# Fitting a minibinder to an InsJ-like helix-turn-helix protein

An exposed tyrosine stands out at this site, sharing a helix with a proline and several arginines. The target is a bacterial insertion element IS150 protein InsJ-like helix-turn-helix domain-containing protein, and the binder has 87 residues.

Target: MPPNERKRSKTDVLAEDGTLNPTPSNVLDAKFQEGGFFDPHDAVQVKYEMLRRVSVEKASITQISDEYGVSRPTFYQARADFEQGGIAGLVPRKRGPHGPHKIQGEVLAFLKLQHTPGEPLRARELAKLVRKEFGLDVHPRTIERAFGVKKTVE

Starting binder: SMIEILKDFLRDEADEDIDQGDAAEFLVNLGGLSFKELLEAYKEVGIPISKRDLKELLEYLEEYQSEDDTPEVRAAIRAAKREIRRR

Structure prediction before any mutation:
Amino acid sequence: MPPNERKRSKTDVLAEDGTLNPTPSNVLDAKFQEGGFFDPHDAVQVKYEMLRRVSVEKASITQISDEYGVSRPTFYQARADFEQGGIAGLVPRKRGPHGPHKIQGEVLAFLKLQHTPGEPLRARELAKLVRKEFGLDVHPRTIERAFGVKKTVE
Amino acid sequence: SMIEILKDFLRDEADEDIDQGDAAEFLVNLGGLSFKELLEAYKEVGIPISKRDLKELLEYLEEYQSEDDTPEVRAAIRAAKREIRRR
């Protein structure tokens, strides 16, 4: 157990309760960036709002997952958890995702600066740049999907 | 169950190229799903998974292994390699 018996900040409490969003900068919805009611550090709040926008505003699952910094599998898990247990069902039961990273936040912004619009997307070269700059191993197909490149004829 | 969650994902993505990075995440990060169950879900939804798809899935699984080498990741990698060789 970490020495977390001191209750000094909301972030400390969120971490203690297992509800801290480890990647708050990946939540791109502007209302989470304003420092007000919507807190990108609160994983439960983030997941609830992403589900609400899909259900109520009819937003695209893919677009909202990208905008809220979650994978599509995580979105579907969160929806099932919410349907089964309500808001309480959104409390994470284990560590957040690890392993291969989806391209989000700073990595996506970096890639957009490296790619020249109007030229073929050089996904393998971009993957090497991501590894060099961020230390992340990203599959070239993941980069293609991030730029909206649909798999063509095989 | 995770199998039903995977089927919902596959149904939504039936008209698109399935992202095998997402399939890998179902297997090793979210948990509760075996490689055999993943193949059964594809079959039940009616979405084919090609040898090329399996090789892409394997590459993602190997990336997961490099970050966290767990028994679950090893089992998924072995199962994927076996299926690729079978085809």

All structures and binding effects here are computed, and none has been measured.

Initially, binder helix 1 covers that tyrosine, Tyr76, helix 2 covers target Pro73, and helix 4 reaches the target's His98–Pro100 loop. Each variant is made from the template, meaning the best design so far. Edited residues always belong to the binder, and the partners they touch belong to the target.

## 1. Leu30→Gln, Glu56→Trp, Glu63→Met

Leu30 rests on Pro73, Glu56 grazes Arg141, and Glu63 lies against Pro100. Predicted binding is reduced. Gln30 moves to Lys94, Trp56 meets Arg141, Lys150 and Lys151, and Met63 adds His139. The extra packing may not repay the loss of leucine's nonpolar cover on Pro73.

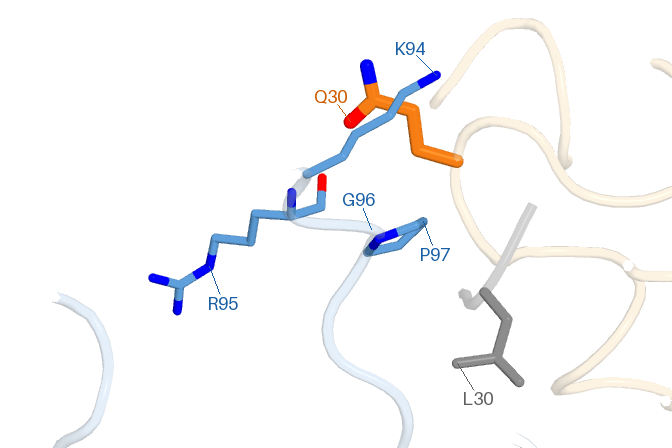
Leu30→Gln near target Lys94 to Pro97, with the old side chain gray, the new one orange and target residues blue. Dashes in these pictures mark polar contacts in a single prediction; the text counts only contacts that most of the models share.

## 2. Asp12→Glu, Phe26→His, Glu63→Gln

Asp12 hydrogen-bonds to Tyr76, Phe26 covers Pro73, and Glu63 touches Pro100. This variant is far less likely to bind, by the model. It has no reliable placement, so the cause is uncertain, though polar histidine may suit the proline ring less than phenylalanine does.

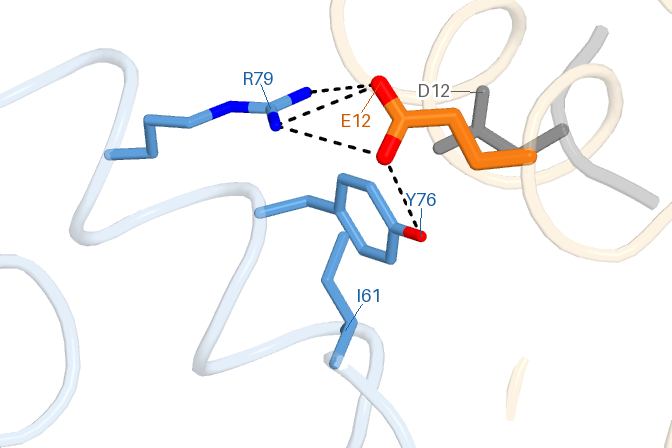
Asp12→Glu beside target Ile61, Tyr76 and Arg79.

## 3. Phe9→Leu, Asp12→Trp, Asp17→Glu

Phe9 lies against Arg72 and Tyr76, Asp12 bonds to Tyr76, and Asp17 forms salt bridges with Arg141 and Lys151. The predicted loss is large, and the binding arrangement is unresolved. Shrinking one neighbor of Tyr76 while greatly enlarging another could spoil the fit around it.

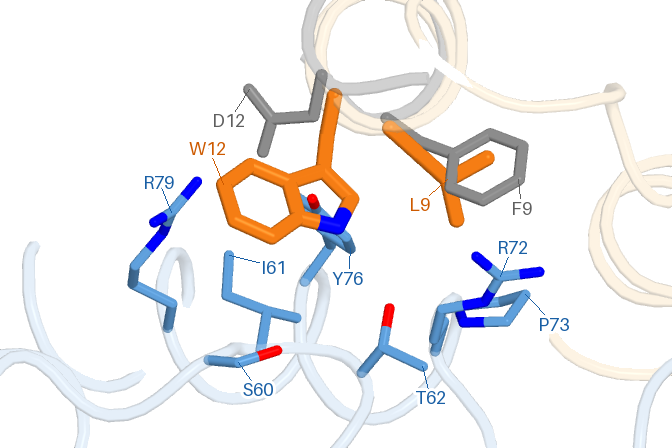
Asp12→Trp and Phe9→Leu around target Arg72, Tyr76 and Arg79.

## 4. Glu25→Asn, Glu67→Lys, Asp68→Pro

Glu25 hydrogen-bonds to Ser71 and Thr74, Glu67 touches Gly99, and Asp68 has no regular partner. The variant is predicted to bind worse. Its contacts are uncertain, but asparagine may fall short of the two hydroxyls, and removing acids probably suits this basic surface poorly.

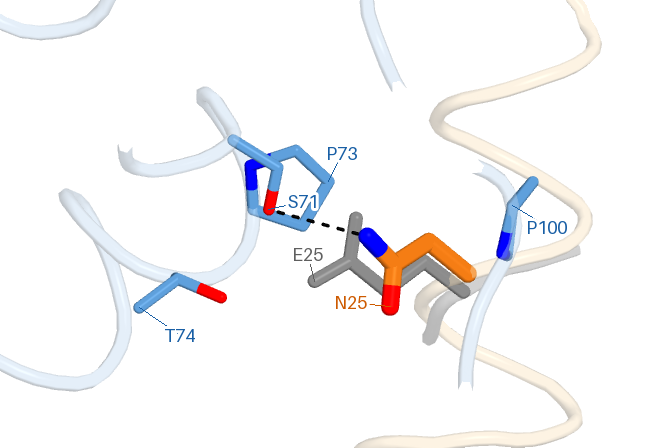
Glu25→Asn with target Ser71, Pro73 and Thr74.

## 5. Phe9→Tyr, Asp12→Glu, Ser34→Thr

Phe9 contacts Arg72 and Tyr76, Asp12 bonds to Tyr76, and Ser34 sits in a loop off the interface. Predicted binding is improved, and all three edits enter the template.

Tyr9 keeps the aromatic packing and adds a hydrogen bond to Arg72. Glu12, one methylene longer, holds Tyr76 while reaching a salt bridge with Arg79. Both plausibly help, even as salt bridges to target Lys151 disappear, but neither is isolated. Since Glu12 also appears in variant 2, the other edits there become the likelier culprits.

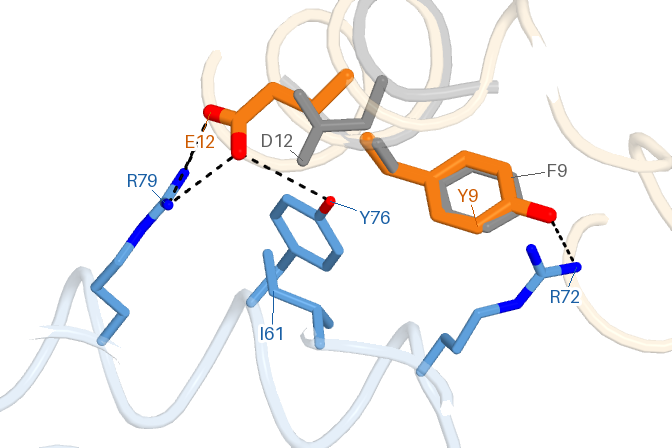
Asp12→Glu and Phe9→Tyr against target Arg72, Tyr76 and Arg79.

## 6. Ile5→Lys, Leu30→Asn, Glu59→Trp

Ile5 nestles among Tyr76, Gln77 and Ala80, Leu30 covers Pro73 and Gln77, and Glu59 has no stable contact in this template. Predicted binding falls sharply, leaving no trustworthy complex. Turning two hydrophobic contacts charged or polar is a likely cause.

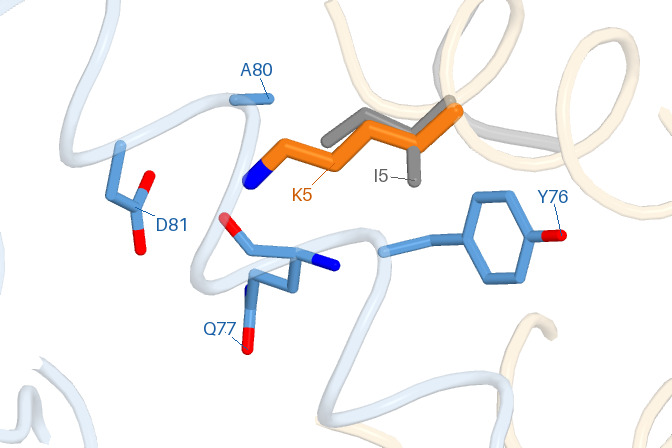
Ile5→Lys near target Tyr76, Gln77 and Ala80.

## 7. Asp8→Glu, Asp22→Val, Tyr64→His

Asp8 brushes Tyr76 and Arg79, Asp22 pairs with Arg72, and Tyr64 lies along His98 and Gly99. Together the edits are predicted to be very harmful. No clear binding mode emerges, perhaps because valine cannot balance the charge of Arg72.

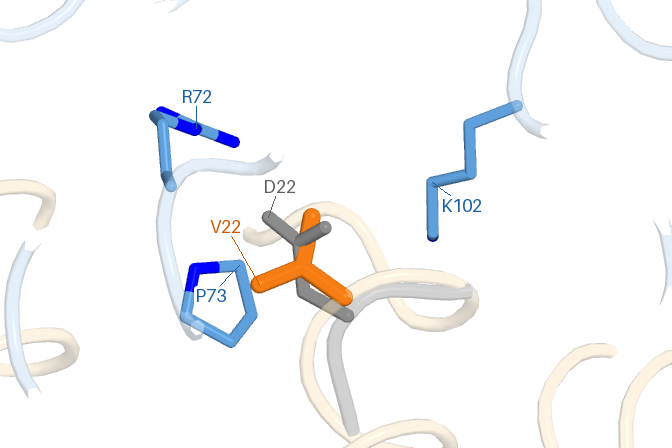
Asp22→Val beside target Arg72, Pro73 and Lys102.

## 8. Asp8→Leu, Glu63→Met, Asp68→Ile

Asp8 skims Tyr76 and Arg79, Glu63 skims His139, and Asp68 now touches Pro97. The result is a large predicted loss. Leu8 meets Tyr76, Met63 spreads over Pro100 and Asp137 to His139, and Ile68 stays on Pro97. That packing does not explain the outcome, although removing three negative charges from the partner of a basic site might.

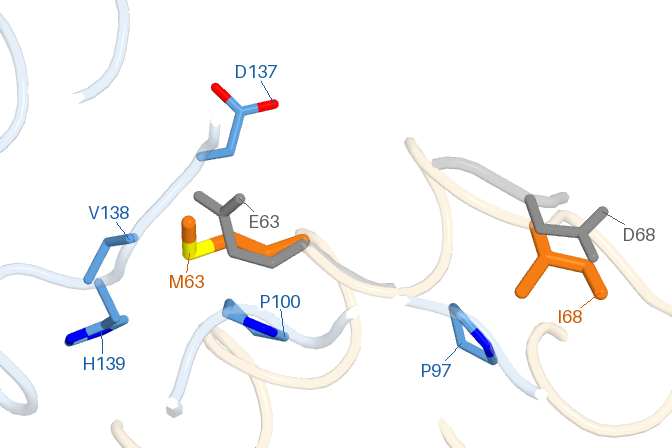
Glu63→Met and Asp68→Ile with target Pro97, Pro100 and His139.

## 9. Glu16→Lys, Glu25→Met, Asp68→Ile

Glu16 lightly contacts Thr62 and Arg72, Glu25 bonds to Ser71 and Thr74, and Asp68 rests on Pro97. By the model, binding becomes less likely. Lys16 finds no partner, and Ile68 retains Pro97. Met25 touches Ser71 and Pro73 but loses the hydrogen bonds, which probably contributes.

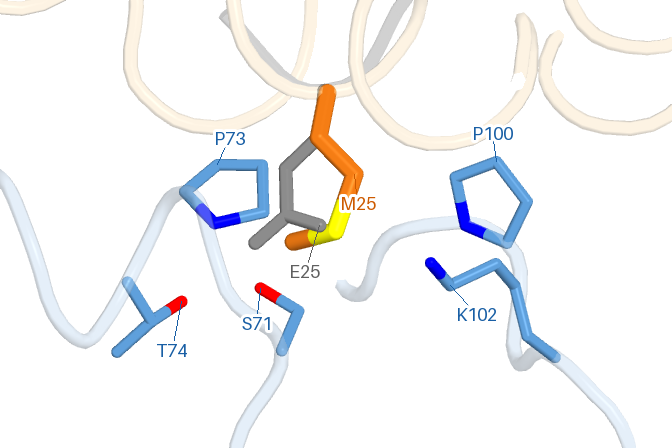
Glu25→Met among target Ser71, Pro73 and Thr74.

## 10. Glu25→Gln, Glu59→Tyr, Tyr64→Ile

Glu25 links Ser71 and Thr74, Glu59 is free of the target, and Tyr64 covers His98 and Gly99. Predicted binding is reduced. Gln25 keeps the Ser71 bond but loses Thr74, Tyr59 meets Val138 and His139, and Ile64 sits on Gly99 and Pro100. A neutral amide may be an incomplete substitute for the carboxylate at position 25.

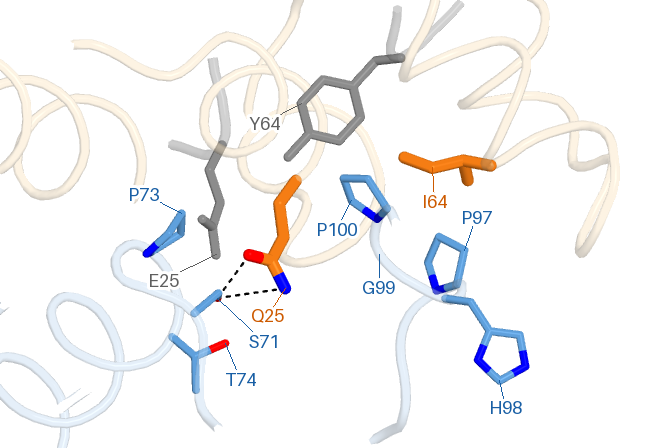
Glu25→Gln and Tyr64→Ile with target Ser71, Thr74 and Pro97 to Pro100.

## 11. Glu12→Gln, Tyr60→Leu, Glu63→Lys

Glu12 engages Tyr76 and Arg79, while Tyr60 just reaches Arg145 and Glu63 just reaches His139. The combination is predicted to be harmful. The binder shifts, Leu60 and Lys63 disengage, and Gln12 lies against Ile61 and Tyr76 without its former polar bonds. Binder Asp8 takes over Arg79, so the overall loss of negative charge may matter more than that salt bridge.

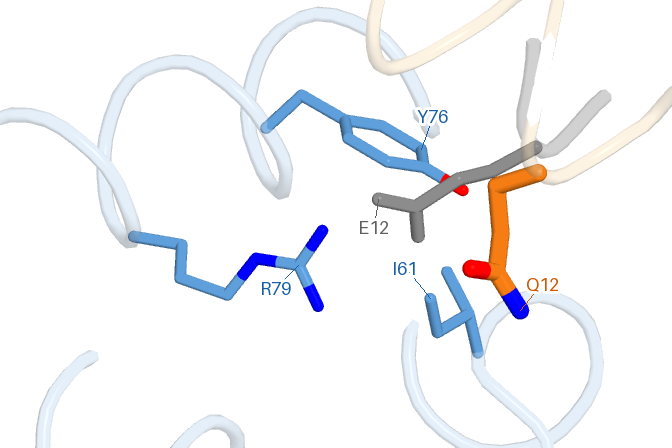
Glu12→Gln near target Ile61, Tyr76 and Arg79.

## 12. Gly21→Tyr, Glu25→Ser, Tyr60→Glu

Gly21 makes no lasting contact, Glu25 bonds to Ser71 and Thr74, and Tyr60 grazes Arg145. This set is predicted to bind worse. In the repositioned binder, Tyr21 meets Pro100 and Arg145, and Glu60 pairs with Arg141 and Arg145. Ser25 touches only Pro73, suggesting that the new contacts cannot replace the lost hydrogen bonds.

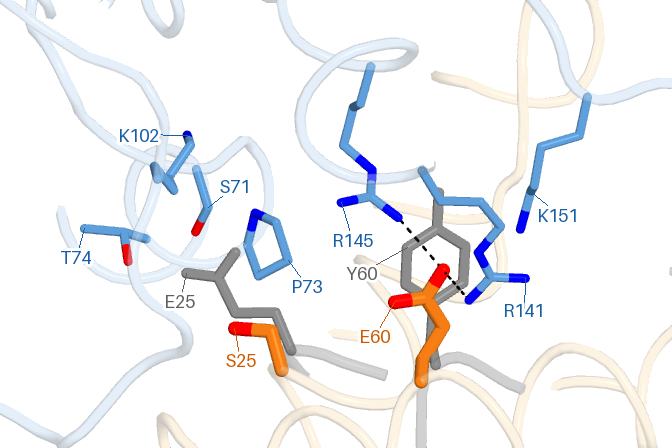
Glu25→Ser and Tyr60→Glu with target Ser71, Thr74, Arg141 and Arg145.

## 13. Gln20→Met, Gly21→Glu, Asp68→Glu

Gln20 and Gly21 lack regular partners, and Asp68 touches Pro97. Predicted binding is essentially unchanged, so the template stays. Met20 remains unengaged, Glu21 reaches His101, and Glu68 keeps Pro97. These peripheral edits seem to leave the central contacts alone.

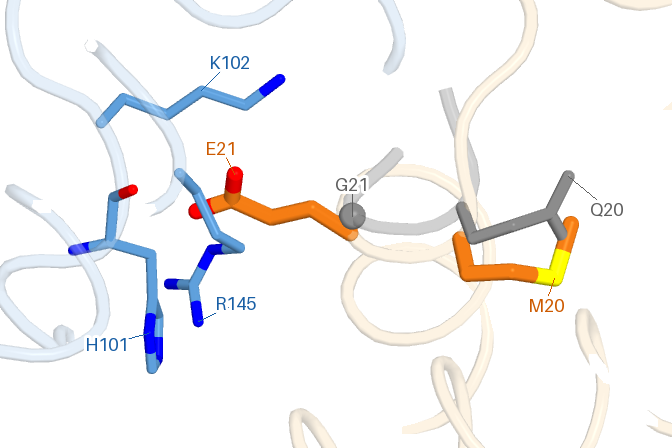
Gly21→Glu and Gln20→Met near target His101, Lys102 and Arg145.

## 14. Ile5→Val, Asp22→Phe, Val28→Phe

Ile5 fits against Tyr76, Gln77 and Ala80, Asp22 pairs with Arg72, and Val28 brushes Gly96 and Pro97. A large predicted loss follows, with no dependable structure. As in variant 7, removing the acid beside Arg72 is a reasonable suspect, though either accompanying edit could contribute.

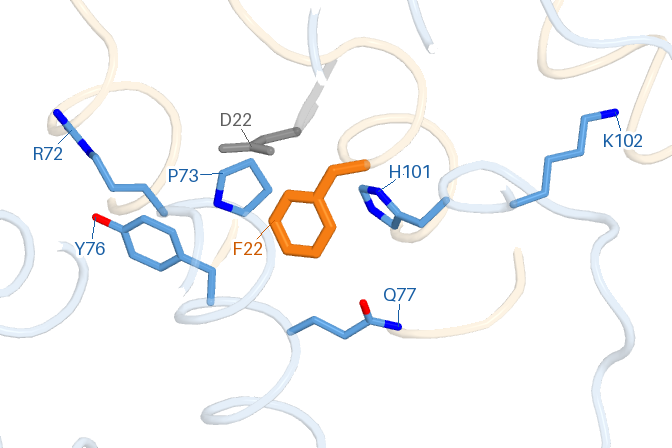
Asp22→Phe beside target Arg72, Pro73 and Lys102.

## 15. Met2→Gln, Ala23→Val, Glu72→Ala

Met2 makes a glancing contact with Gln77, while the binder's Ala23 and Glu72 have no consistent target partners. The variant is predicted to bind better and becomes the template.

Gln2 hydrogen-bonds to Gln77, as paired amides readily do, while Val23 and Ala72 stay off the interface. Binder Glu16 now pairs with target Arg72, and binder Glu25 and Asn29 engage Arg95, although binder Tyr9 lets go of Arg72. Gln2 offers the most direct explanation, but the other edits could help by adjusting the binder's helices.

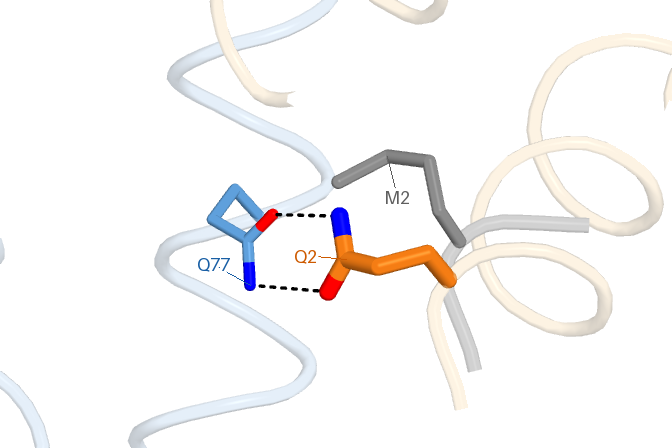
Met2→Gln next to target Gln77.

## 16. Asp8→Tyr, Glu12→Trp, Tyr64→Asn

Asp8 skirts Tyr76 and Arg79, Glu12 rests on Tyr76 and pairs with Arg79, and Tyr64 covers Pro97 to Gly99. Predicted binding is greatly reduced, and the binder cannot be placed with confidence. Two bulky rings may crowd Tyr76, while asparagine offers the loop less surface.

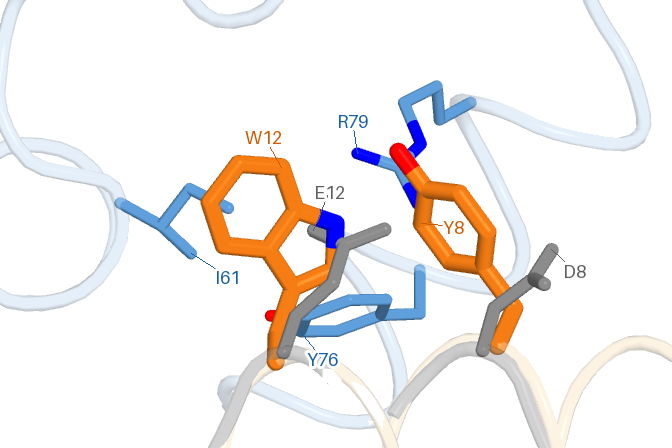
Glu12→Trp and Asp8→Tyr around target Ile61, Tyr76 and Arg79.

## 17. Glu12→Tyr, Val28→Leu, Glu59→Asn

Glu12 contacts Tyr76 and Arg79, Val28 grazes Gly96 and Pro97, and Glu59 now touches Lys151. The edits are predicted to be harmless but bring no clear gain, and they are not kept. Leu28 and Asn59 make only marginal contacts. Tyr12 trades the salt bridge for packing against Ile61 as well as Tyr76, which suggests that an acid here is replaceable.

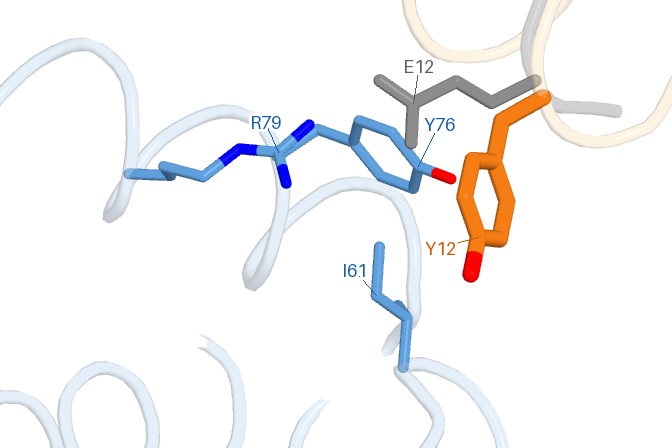
Glu12→Tyr with target Ile61, Tyr76 and Arg79.

## What this target wants from a binder

The best design is variant 15, which is far more likely to bind than the starting design, by the model. It carries Met2→Gln, Phe9→Tyr, Asp12→Glu, Ala23→Val, Ser34→Thr and Glu72→Ala.

Final binder: SQIEILKDYLREEADEDIDQGDVAEFLVNLGGLTFKELLEAYKEVGIPISKRDLKELLEYLEEYQSEDDTPAVRAAIRAAKREIRRR

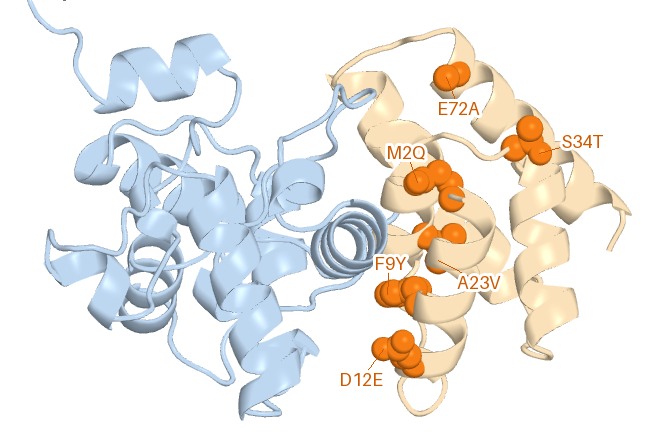
The final complex, with the target pale blue, the binder pale orange and the side chains that differ from the start as orange spheres.

The predictions favor hydrophobic cover for the target helix: binder Ile5 and an aromatic residue at 9 on Tyr76, with binder Phe26 and Leu30 on Pro73. Around that patch they favor acids. Binder Glu13, Glu16 and Asp22 surround Arg72, and binder Glu25 joins Ser71, Thr74 and Arg95. Position 12 accepts glutamate reaching Arg79 or tyrosine reaching Ile61.

At the edges, the preferred model has binder Gln2 bonding to Gln77, while binder Asn29 and Tyr64 hold the target loop from Arg95 to Gly99.

Because edits come in groups, individual roles remain inferences. Still, every variant that replaces binder Ile5, Asp22, Glu25, Leu30, Glu63 or Tyr64, or puts tryptophan at 12, shows a predicted loss. The predictions argue against making the central patch polar, adding lysines opposite this basic site, or trading several acids for extra hydrophobic contact.